# Binder variants against an Erwiniaceae large polyvalent protein associated domain

The target is a large polyvalent protein associated domain-containing protein from Erwiniaceae.

Target sequence: MIQRSQGRQVVSHIRKDLKIEFPGVKFSVKKQSIDSISINWTNGPTEKEVRRIIVKYSSDFVEIKYIFTDRHYSDVMKRKAVEMIIRKFGRYLDGEEITLERFNKGELYHVGQVYFRHGQGVQGEIKATLENMKE

Starting binder sequence: MKEELKEIYEKVKEVLEKNKVPHKIFLLKDRVAVFFPEEKFLEVKRLMEKLVKENKELFKKFMVEFPGSDSFAGFQIIPIGGEPSGFYKVSQ

Folding the sequences together gives this model.
Amino acid sequence: MIQRSQGRQVVSHIRKDLKIEFPGVKFSVKKQSIDSISINWTNGPTEKEVRRIIVKYSSDFVEIKYIFTDRHYSDVMKRKAVEMIIRKFGRYLDGEEITLERFNKGELYHVGQVYFRHGQGVQGEIKATLENMKE
Amino acid sequence: MKEELKEIYEKVKEVLEKNKVPHKIFLLKDRVAVFFPEEKFLEVKRLMEKLVKENKELFKKFMVEFPGSDSFAGFQIIPIGGEPSGFYKVSQ
């Protein structure tokens, strides 16, 4: 007799609910370790929206204690976020040009650092914009 | 990068253990993730600032990222320019 671990049961339930709540979005739901799972998708709903679905299983989490939600972004979505930041602060800040290429390379942390939370500069502002965007 | 992440993992684990900070630490494919009690936030922040300062060459291609206001009980160490995961603990 083969018995599923509780972690695999939780993964199966989460996968079903995400398919119901967000049809058309492809989720990868996998057990990552003995006590954690990872959830990966591109664009789609925000991490907060996905988290709201997962917390419905809080009482069923005996073995699984840690959830990683890893949302990826297309170049189209990243470009939109960069353009929103450019409209807000200008194409140049602190003498540095704000571009998608520089964002992808992680080169914007020092740009506007005095004005933005946690010292992450424009890099952090673009990340925060992406985190709140829906597709 | 894999060997650097493993060394970062070991050093962070050692610092937290030496200072008796309750924690859960993960060595992931592209990052190190750490959970700790929220009341230890200032202590952990100071410990990590010291660790990074003492190991500048090891951390030169990485950053320590604390999540936004929604989660004060963890941090990640990711490559510069990387996309951090959302993460949280479900059993409290």
């Amino acid at each position: 007799m083969i018995q599923r671990s509780q972690g695999r049961q939780v993964v199966s339930h989460i996968r079903k609910d995400l398919k119901i709540e967000f049809p058309g979005v492809k989720f990868s739901v996998k057990k990552q370790s003995i006590d954690s799972i990872s959830i990966n998708w591109t664009n789609g709903p925000t991490e907060k929206e996905v988290r709201r679905i997962i917390v419905k299983y809080s009482s069923d989490f005996v073995e699984i204690k840690y959830i990683f939600t890893d949302r990826h972004y297309s170049d189209v979505m990243k470009r939109k976020a960069v353009e929103m930041i450019i409209r807000k602060f200008g194409r140049y800040l602190d003498g540095e040009e704000i571009t998608l290429e520089r964002f992808n390379k992680g080169e914007l942390y020092h740009v506007g650092q005095v004005y933005f939370r946690h010292g992450q500069g424009v890099q952090g502002e673009i990340k925060a914009t992406l985190e709140n965007m829906k597709e | 990068m894999k060997e650097e992440l493993k060394e970062i993992y070991e050093k962070v684990k050692e610092v937290l253990e030496k200072n008796k900070v309750p924690h859960k630490i993960f060595l992931l494919k592209d990052r190190v993730a750490v959970f700790f009690p929220e009341e230890k936030f200032l202590e952990v922040k100071r410990l990590m600032e010291k660790l990074v300062k003492e190991n500048k060459e090891l951390f030169k291609k990485f950053m320590v990222e604390f999540p936004g206001s929604d989660s004060f009980a963890g941090f990640q160490i990711i490559p510069i320019g990387g996309e951090p995961s959302g993460f949280y603990k479900v059993s409290q």

All structures and binding effects described here were computed by models; none was measured in an experiment.

## L28T and G81R

The first candidate carried two loop swaps, L28T and G81R, and was predicted to diminish binding by a large margin. The template stayed as it was. In the template, binder Leu28 packed on target Gln32 and Phe68, while the backbone of binder Gly81 hydrogen-bonded to target Tyr109. The model could not place either new residue reliably, so no replacement contacts can be described. Threonine is smaller and more polar than leucine, and arginine is far bulkier than glycine; either change may have hurt, and the pair does not show which.

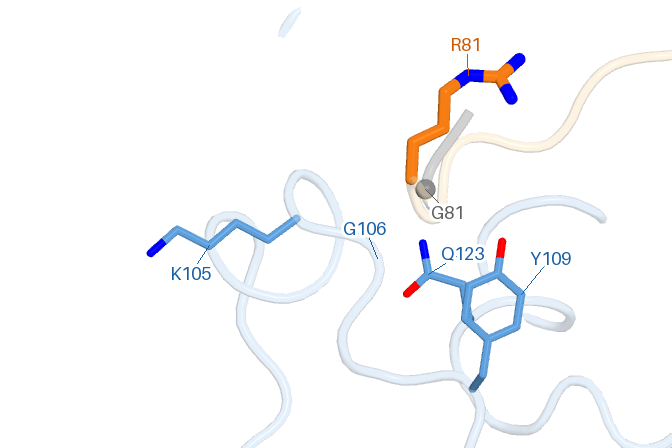
Close-up of the G81R swap laid onto the earlier design's pose, with the old side chain in gray, the new one in orange and target residues Lys105, Gly106, Tyr109 and Gln123 in blue. Here and below, any dashes link polar atoms that lie close in one sampled model; a bond that most other predictions lack is treated as absent in the text.

## P84G and F87M

The next candidate joined P84G, in a loop, to F87M, in the last strand, and was computed to be favorable. It became the new template. Binder Pro84 had packed on target Lys127; Gly84 made only slight contact with target Asp70. Binder Met87 rested on target Phe68, just as Phe87 had. Methionine is flexible as well as greasy, which may have helped it fit against that ring, but the contacts do not separate its effect from that of Gly84.

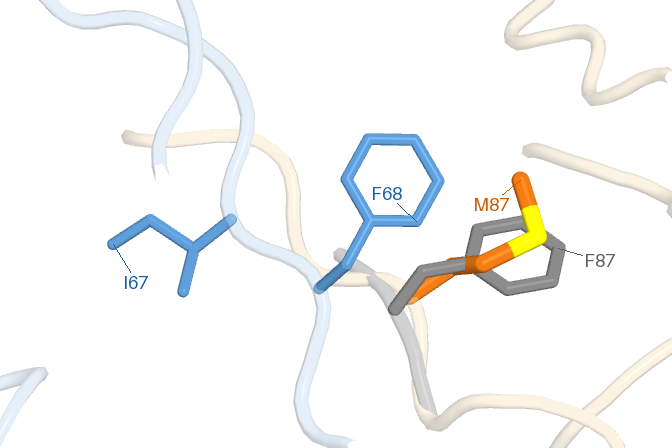
Close-up of the F87M swap beside target residues Ile67 and Phe68.

## M63E and K89P

This candidate paired M63E, in the third strand, with K89P, in the last strand, and was far less likely to bind, by the model. It was not adopted. Binder Met63 had packed on target Tyr109. Glu63 hydrogen-bonded to that tyrosine and formed a salt bridge with target Lys127, but binder Glu65 lost its own salt bridge with the same lysine and ended up near target Glu131, a like charge. Binder Lys89 had packed on target Tyr66, whereas Pro89 only grazed Tyr66 and Lys65. One likely problem is that the new acid competed with Glu65 for one lysine, though K89P may have contributed as much.

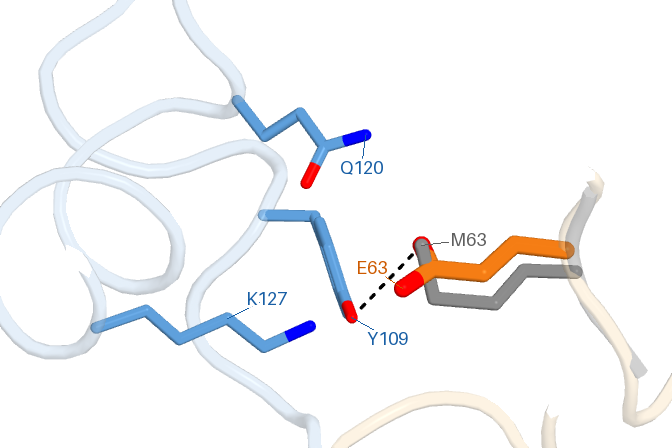
Close-up of the M63E swap with target residues Tyr109, Gln120 and Lys127.

## I80K and E83S

Two loop swaps, I80K and E83S, made up this candidate, and predicted affinity increased. Both were carried forward in the new template. Binder Lys80 still packed on target Gly106 and Tyr109, as Ile80 had, and its backbone took over the hydrogen bond to Tyr109 that Gly81 had made. Binder Glu83 had hydrogen-bonded to target His72, packed on Tyr73 and paired with Lys78; Ser83 kept only a light touch on Tyr73. The improvement therefore came despite a lost salt bridge, and the listed contacts do not explain it.

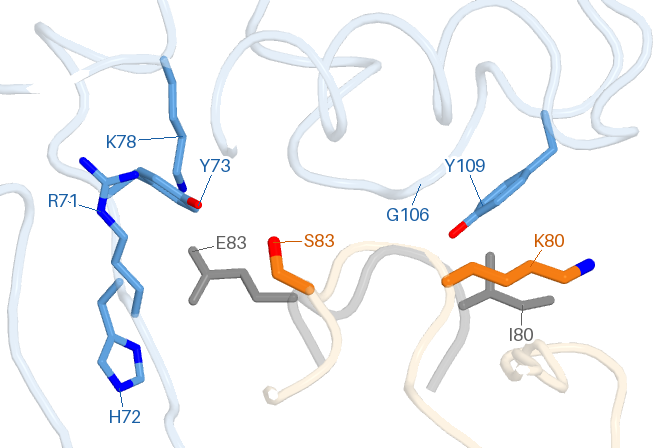
Close-up of the E83S and I80K swaps with target residues Arg71, His72, Tyr73, Lys78, Gly106 and Tyr109.

## L28F and Y88W

Here L28F, in a loop, was combined with Y88W, in the last strand. The candidate was predicted to be deleterious, and the template was kept. Binder Phe28 covered the same target residues as Leu28, Gln32 and Phe68. Binder Trp88 held on to target Arg51 and Ile67, including the backbone pairing with Ile67, but exchanged Val55 for Ile54. With contacts so nearly preserved, the loss is not obvious from them; both new side chains are larger, and the extra bulk may have been poorly accommodated.

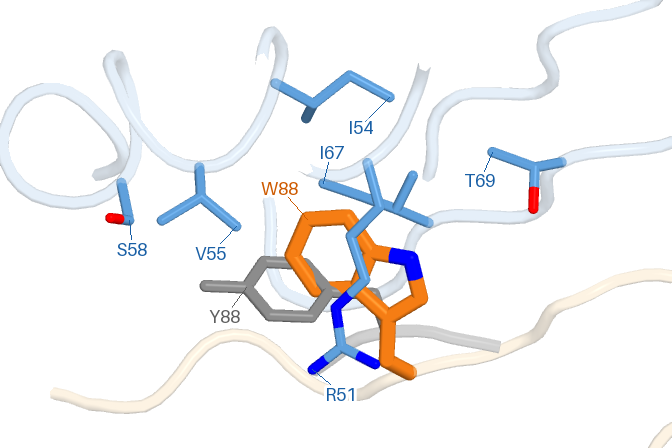
Close-up of the Y88W swap with target residues Arg51, Ile54, Val55, Ser58, Ile67 and Thr69.

## S71V and S85Q

The S71V swap, in a loop, and the S85Q swap, in the last strand, together were computed to be unfavorable, so neither was kept. Binder Ser71 had hydrogen-bonded to target Arg51, and Val71 made no lasting contact with the target. Binder Gln85, by contrast, gained ground: it packed on target Thr69 as well as Asp70 and hydrogen-bonded to Asp70. Valine's side chain cannot form a hydrogen bond, so the lost link to Arg51 may have outweighed the gain, although the pair leaves this unsettled.

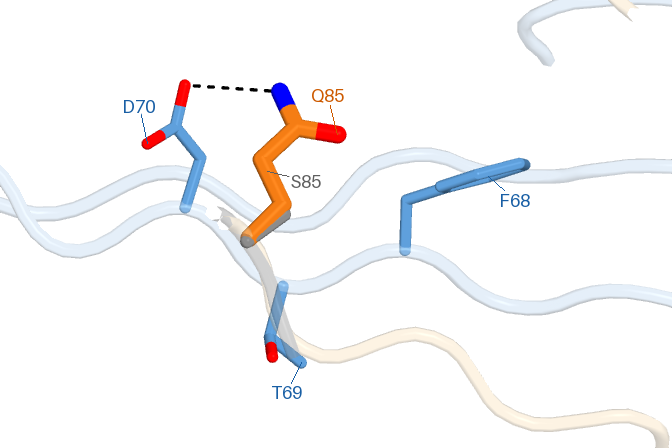
Close-up of the S85Q swap with target residues Phe68, Thr69 and Asp70.

## F26Y and F35L

This candidate changed two neighboring strands of the binder, with F26Y in the first and F35L in the second. Predicted affinity decreased sharply, and the template was unchanged. Binder Phe26 had packed on target Ser36, Tyr66 and Phe68, and binder Phe35 on Tyr66 and Phe68. Neither replacement could be placed with confidence. Tyrosine adds a polar hydroxyl and leucine removes an aromatic ring, so each swap may have weakened a greasy, ring-rich contact.

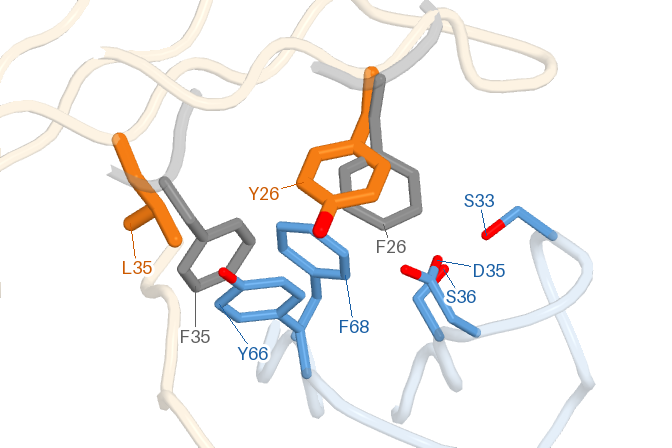
Close-up of the F26Y and F35L swaps with target residues Ser33, Asp35, Ser36, Tyr66 and Phe68.

## M63L and M87F

M63L, in the third strand, was tested with M87F, which restored the starting residue in the last strand. The candidate was predicted to diminish binding strongly and was set aside. Binder Leu63 still packed on target Tyr109, and Phe87 still packed on target Phe68, so the contacts do not account for so large a drop. Both swaps replaced flexible methionine with a stiffer side chain, which may matter, but the cost cannot be assigned to either position.

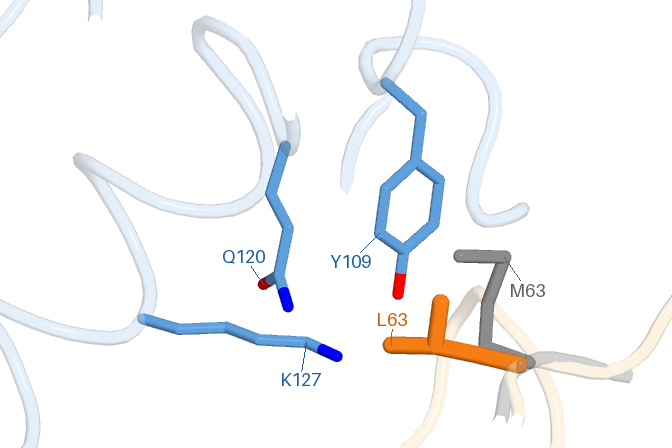
Close-up of the M63L swap with target residues Tyr109, Gln120 and Lys127.

## K24L

A single swap in the first strand, K24L, was computed to be highly unfavorable, and the template stood. Binder Lys24 had formed a salt bridge with target Asp35 and packed on Tyr66; Leu24 had no steady contact with the target. The whole pose shifted. Binder Phe26 lost Ser36, Ala33 lost Phe68 and Phe35 lost Tyr66, while binder Phe41 moved onto target His118 and Gln120, and the side chain of Lys45 hydrogen-bonded to the backbone of Gly119. Because this swap was alone, the loss belongs to it, and the probable reason is that uncharged leucine could not pair with Asp35.

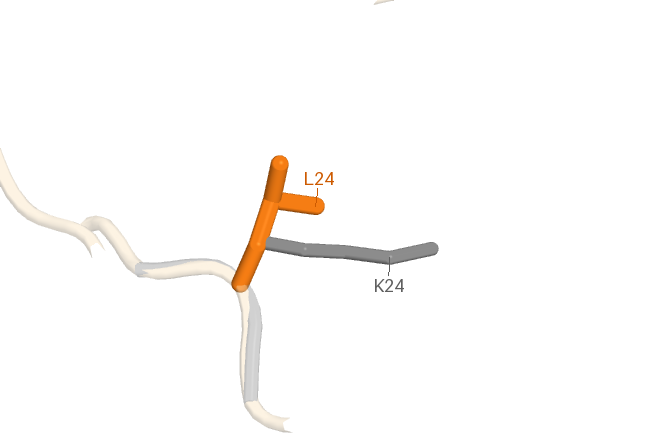
Close-up of the K24L swap, with the old binder laid onto the new pose and no target residue near enough to be drawn.

## F35L and E65S

F35L returned, this time beside E65S in the third strand, and the candidate was much less likely to bind, by the model. The template did not change. Binder Leu35 kept target Tyr66 but lost Phe68, and Ser65 replaced a salt bridge with target Lys127 by a hydrogen bond. The pose shifted again: Lys24 lost its salt bridge with Asp35, and Phe41 and Lys45 moved onto the stretch from His118 to Gln120. Losing an aromatic ring and a charge together may have loosened the original placement, with the share of each unknown.

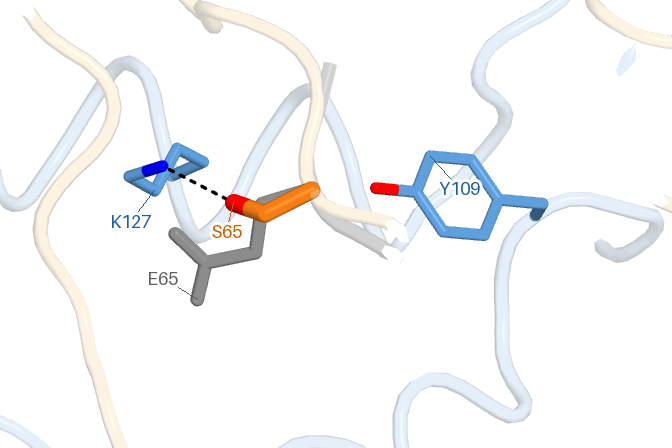
Close-up of the E65S swap, with the old binder laid onto the new pose, and target residues Tyr109 and Lys127.

## G86N and Y88F

Both swaps in this candidate, G86N and Y88F, lay in the last strand, and together they were predicted to be deleterious. They were not carried forward. Binder Asn86 kept the backbone pairing with target Thr69 and added packing and hydrogen bonds to Glu47. Binder Phe88 retained Arg51 and Ile67 but traded Val55 for Ile54, and the backbone hydrogen bond from Lys80 to target Tyr109 disappeared. Phenylalanine lacks tyrosine's hydroxyl, a possible reason for the decline, yet the new Glu47 contacts evidently did not rescue the pair.

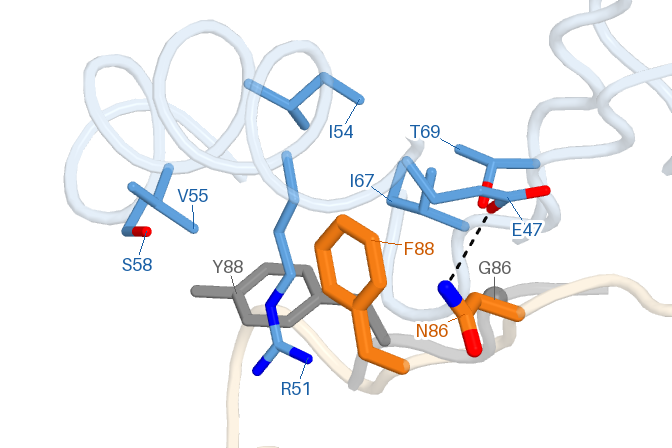
Close-up of the Y88F and G86N swaps with target residues Glu47, Arg51, Ile54, Val55, Ser58, Ile67 and Thr69.

## A33R and F35M

Two second-strand swaps, A33R and F35M, were computed to be very unfavorable, leaving the template in place. Binder Arg33 looked productive by itself: it still packed on target Phe68, hydrogen-bonded to Gln32 and formed a salt bridge with Asp70. Binder Met35, however, kept Phe68 and lost Tyr66. The pose moved, and Phe26 and Leu28 gave up contacts with Ser36 and Phe68 respectively. Arginine is much larger than alanine, so it may have pushed the strand from its place, though the loss of Phe35's ring is an equally open explanation.

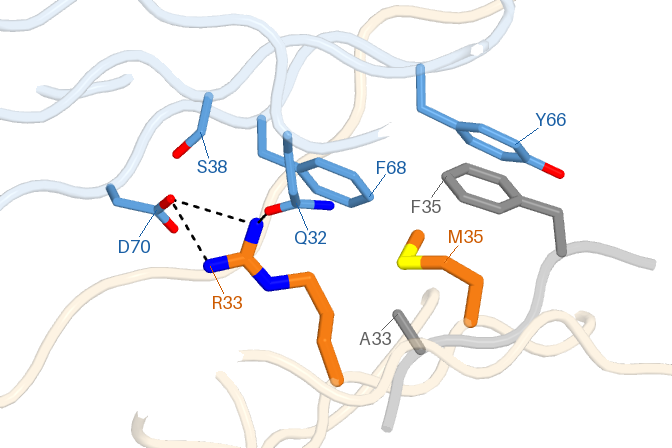
Close-up of the A33R and F35M swaps with target residues Gln32, Ser38, Tyr66, Phe68 and Asp70.

## K24R and E65Y

K24R, in the first strand, and E65Y, in the third, formed a candidate for which predicted affinity decreased. The template was retained. Binder Arg24 preserved both the salt bridge with target Asp35 and the packing on Tyr66. Binder Tyr65 lost the salt bridge with Lys127 and merely brushed Glu131. Elsewhere, the Gly82 backbone gained a hydrogen bond to Lys127 as Lys80 lost its own to Tyr109. The contacts point toward position 65, where neutral tyrosine cannot replace glutamate's charge, but they do not clear K24R.

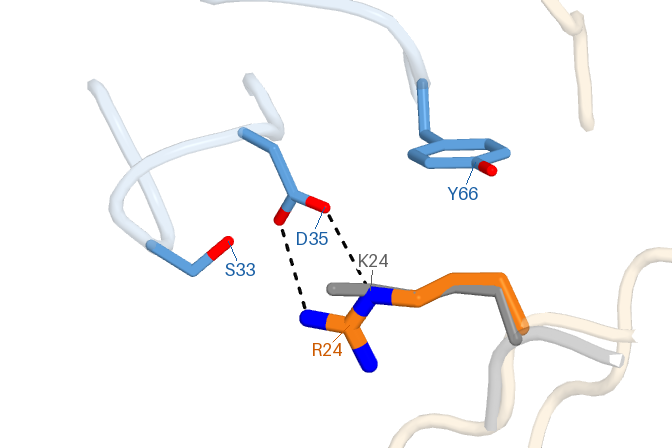
Close-up of the K24R swap with target residues Ser33, Asp35 and Tyr66.

## F35L and I78H

F35L appeared once more, now with I78H in the fourth strand, and the result was predicted to be strongly deleterious. Neither swap was adopted. Binder Phe35 had packed on target Tyr66 and Phe68, while Ile78 had only skimmed Lys127. Neither new side chain had a dependable position in the model. Loss of the aromatic ring at 35 is a reasonable suspect, since that residue had the fuller contact, but I78H could also have contributed.

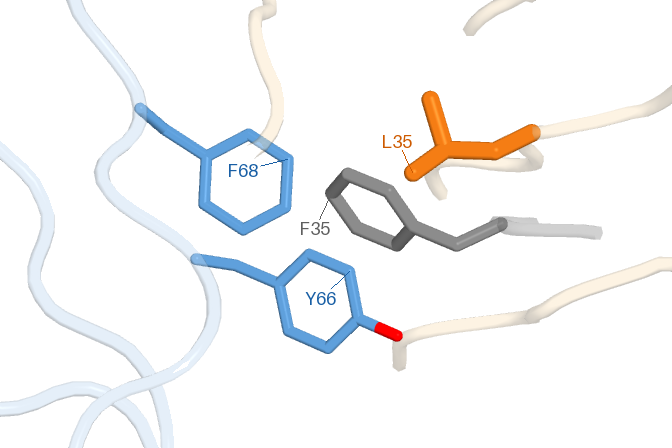
Close-up of the F35L swap with target residues Tyr66 and Phe68.

## K89Y

Tested alone in the last strand, K89Y was far less likely to bind, by the model, and the template remained. Binder Tyr89 still packed on target Tyr66, as Lys89 had. Around it, however, the pose shifted: Lys24 lost both Asp35 and Tyr66, Phe26 lost Ser36, and Phe41 moved onto His118. The large drop belongs to this swap, and tyrosine's bulky ring may have been harder to accommodate than lysine's slender chain.

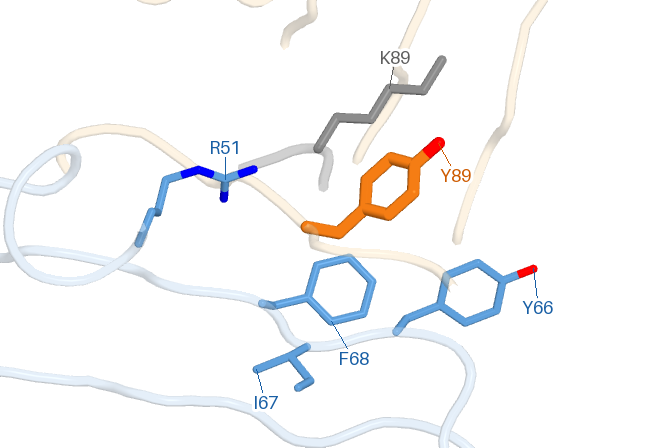
Close-up of the K89Y swap, with the old binder laid onto the new pose, and target residues Arg51, Tyr66, Ile67 and Phe68.

## V90A

The single swap V90A, near the end of the last strand, was predicted to be neutral, and the template was kept. Binder Ala90 preserved the backbone pairing with target Lys65 and still packed there. It lost contact with Ser58 and Ile67 but touched Phe61, which binder Tyr88 also reached. Alanine is smaller than valine, yet the retained backbone pairing and the new Phe61 contacts may have made up for the difference.

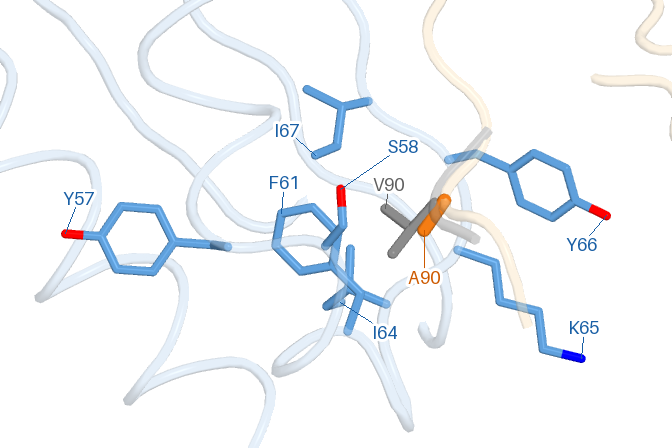
Close-up of the V90A swap with target residues Tyr57, Ser58, Phe61, Ile64, Lys65, Tyr66 and Ile67.

## M48I

M48I, a single swap in the binder's second helix, was predicted to boost binding and became the new template. Neither Met48 nor Ile48 had a steady contact with the target, so any benefit must be indirect. In the new model, binder Arg31 packed on target Phe68, and Ser83 packed on Tyr73 and Lys127. Isoleucine is stiffer than methionine and may have steadied the binder itself, but the contacts do not show how the helix influenced those loops.

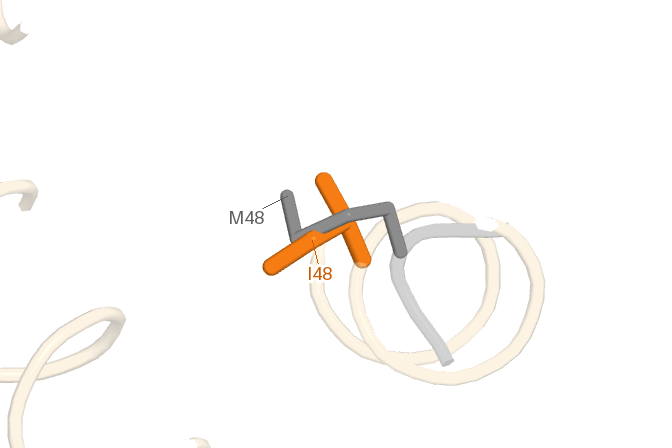
Close-up of the M48I swap, with no target residue near enough to be drawn.

## Final design

The M48I candidate was the overall best, and its predicted affinity was far above that of the starting design. It carried P84G, F87M, I80K, E83S and M48I.

Final binder sequence: MKEELKEIYEKVKEVLEKNKVPHKIFLLKDRVAVFFPEEKFLEVKRLIEKLVKENKELFKKFMVEFPGSDSFAGFQIIPKGGSGSGMYKVSQ

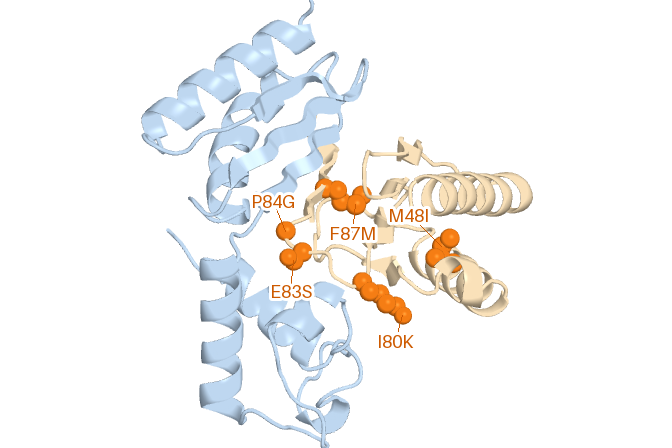
The whole final complex, with the target in pale blue, the binder in pale orange and the side chains that differ from the start shown as orange spheres.

## What this target wants from a binder

The predictions favor a greasy, largely aromatic center around target Tyr66 and Phe68. Binder Phe26, Leu28, Ala33, Phe35 and Met87 supply it. Position 35 gives the most repeated signal: leucine or methionine there always accompanied a large loss, though always beside another swap. Methionine at 87 is favored over phenylalanine, again only from paired swaps.

Charge matters at the edges. Position 24 needs a positive side chain to meet target Asp35; leucine alone was very costly, while arginine kept the contacts but was tested only in a losing pair. Glu65 suits target Lys127, and neither serine nor tyrosine proved a successful substitute in combination. Lysine is the safer choice at 89, where tyrosine alone was harmful.

In the last strand, backbone pairing with target Lys65, Ile67 and Thr69 is worth preserving. Tyr88 is best left in place on present evidence, whereas position 90 tolerates either valine or alanine. The loops accepted Lys80, Ser83 and Gly84, and Met63 remains the best-supported choice against target Tyr109.

The predictions advise against removing the charge at 24, trimming the ring at 35, or adding bulk at 89. They also caution against judging a swap by its new contacts alone: Arg33, Gln85 and Asn86 all gained some, yet their candidates lost ground.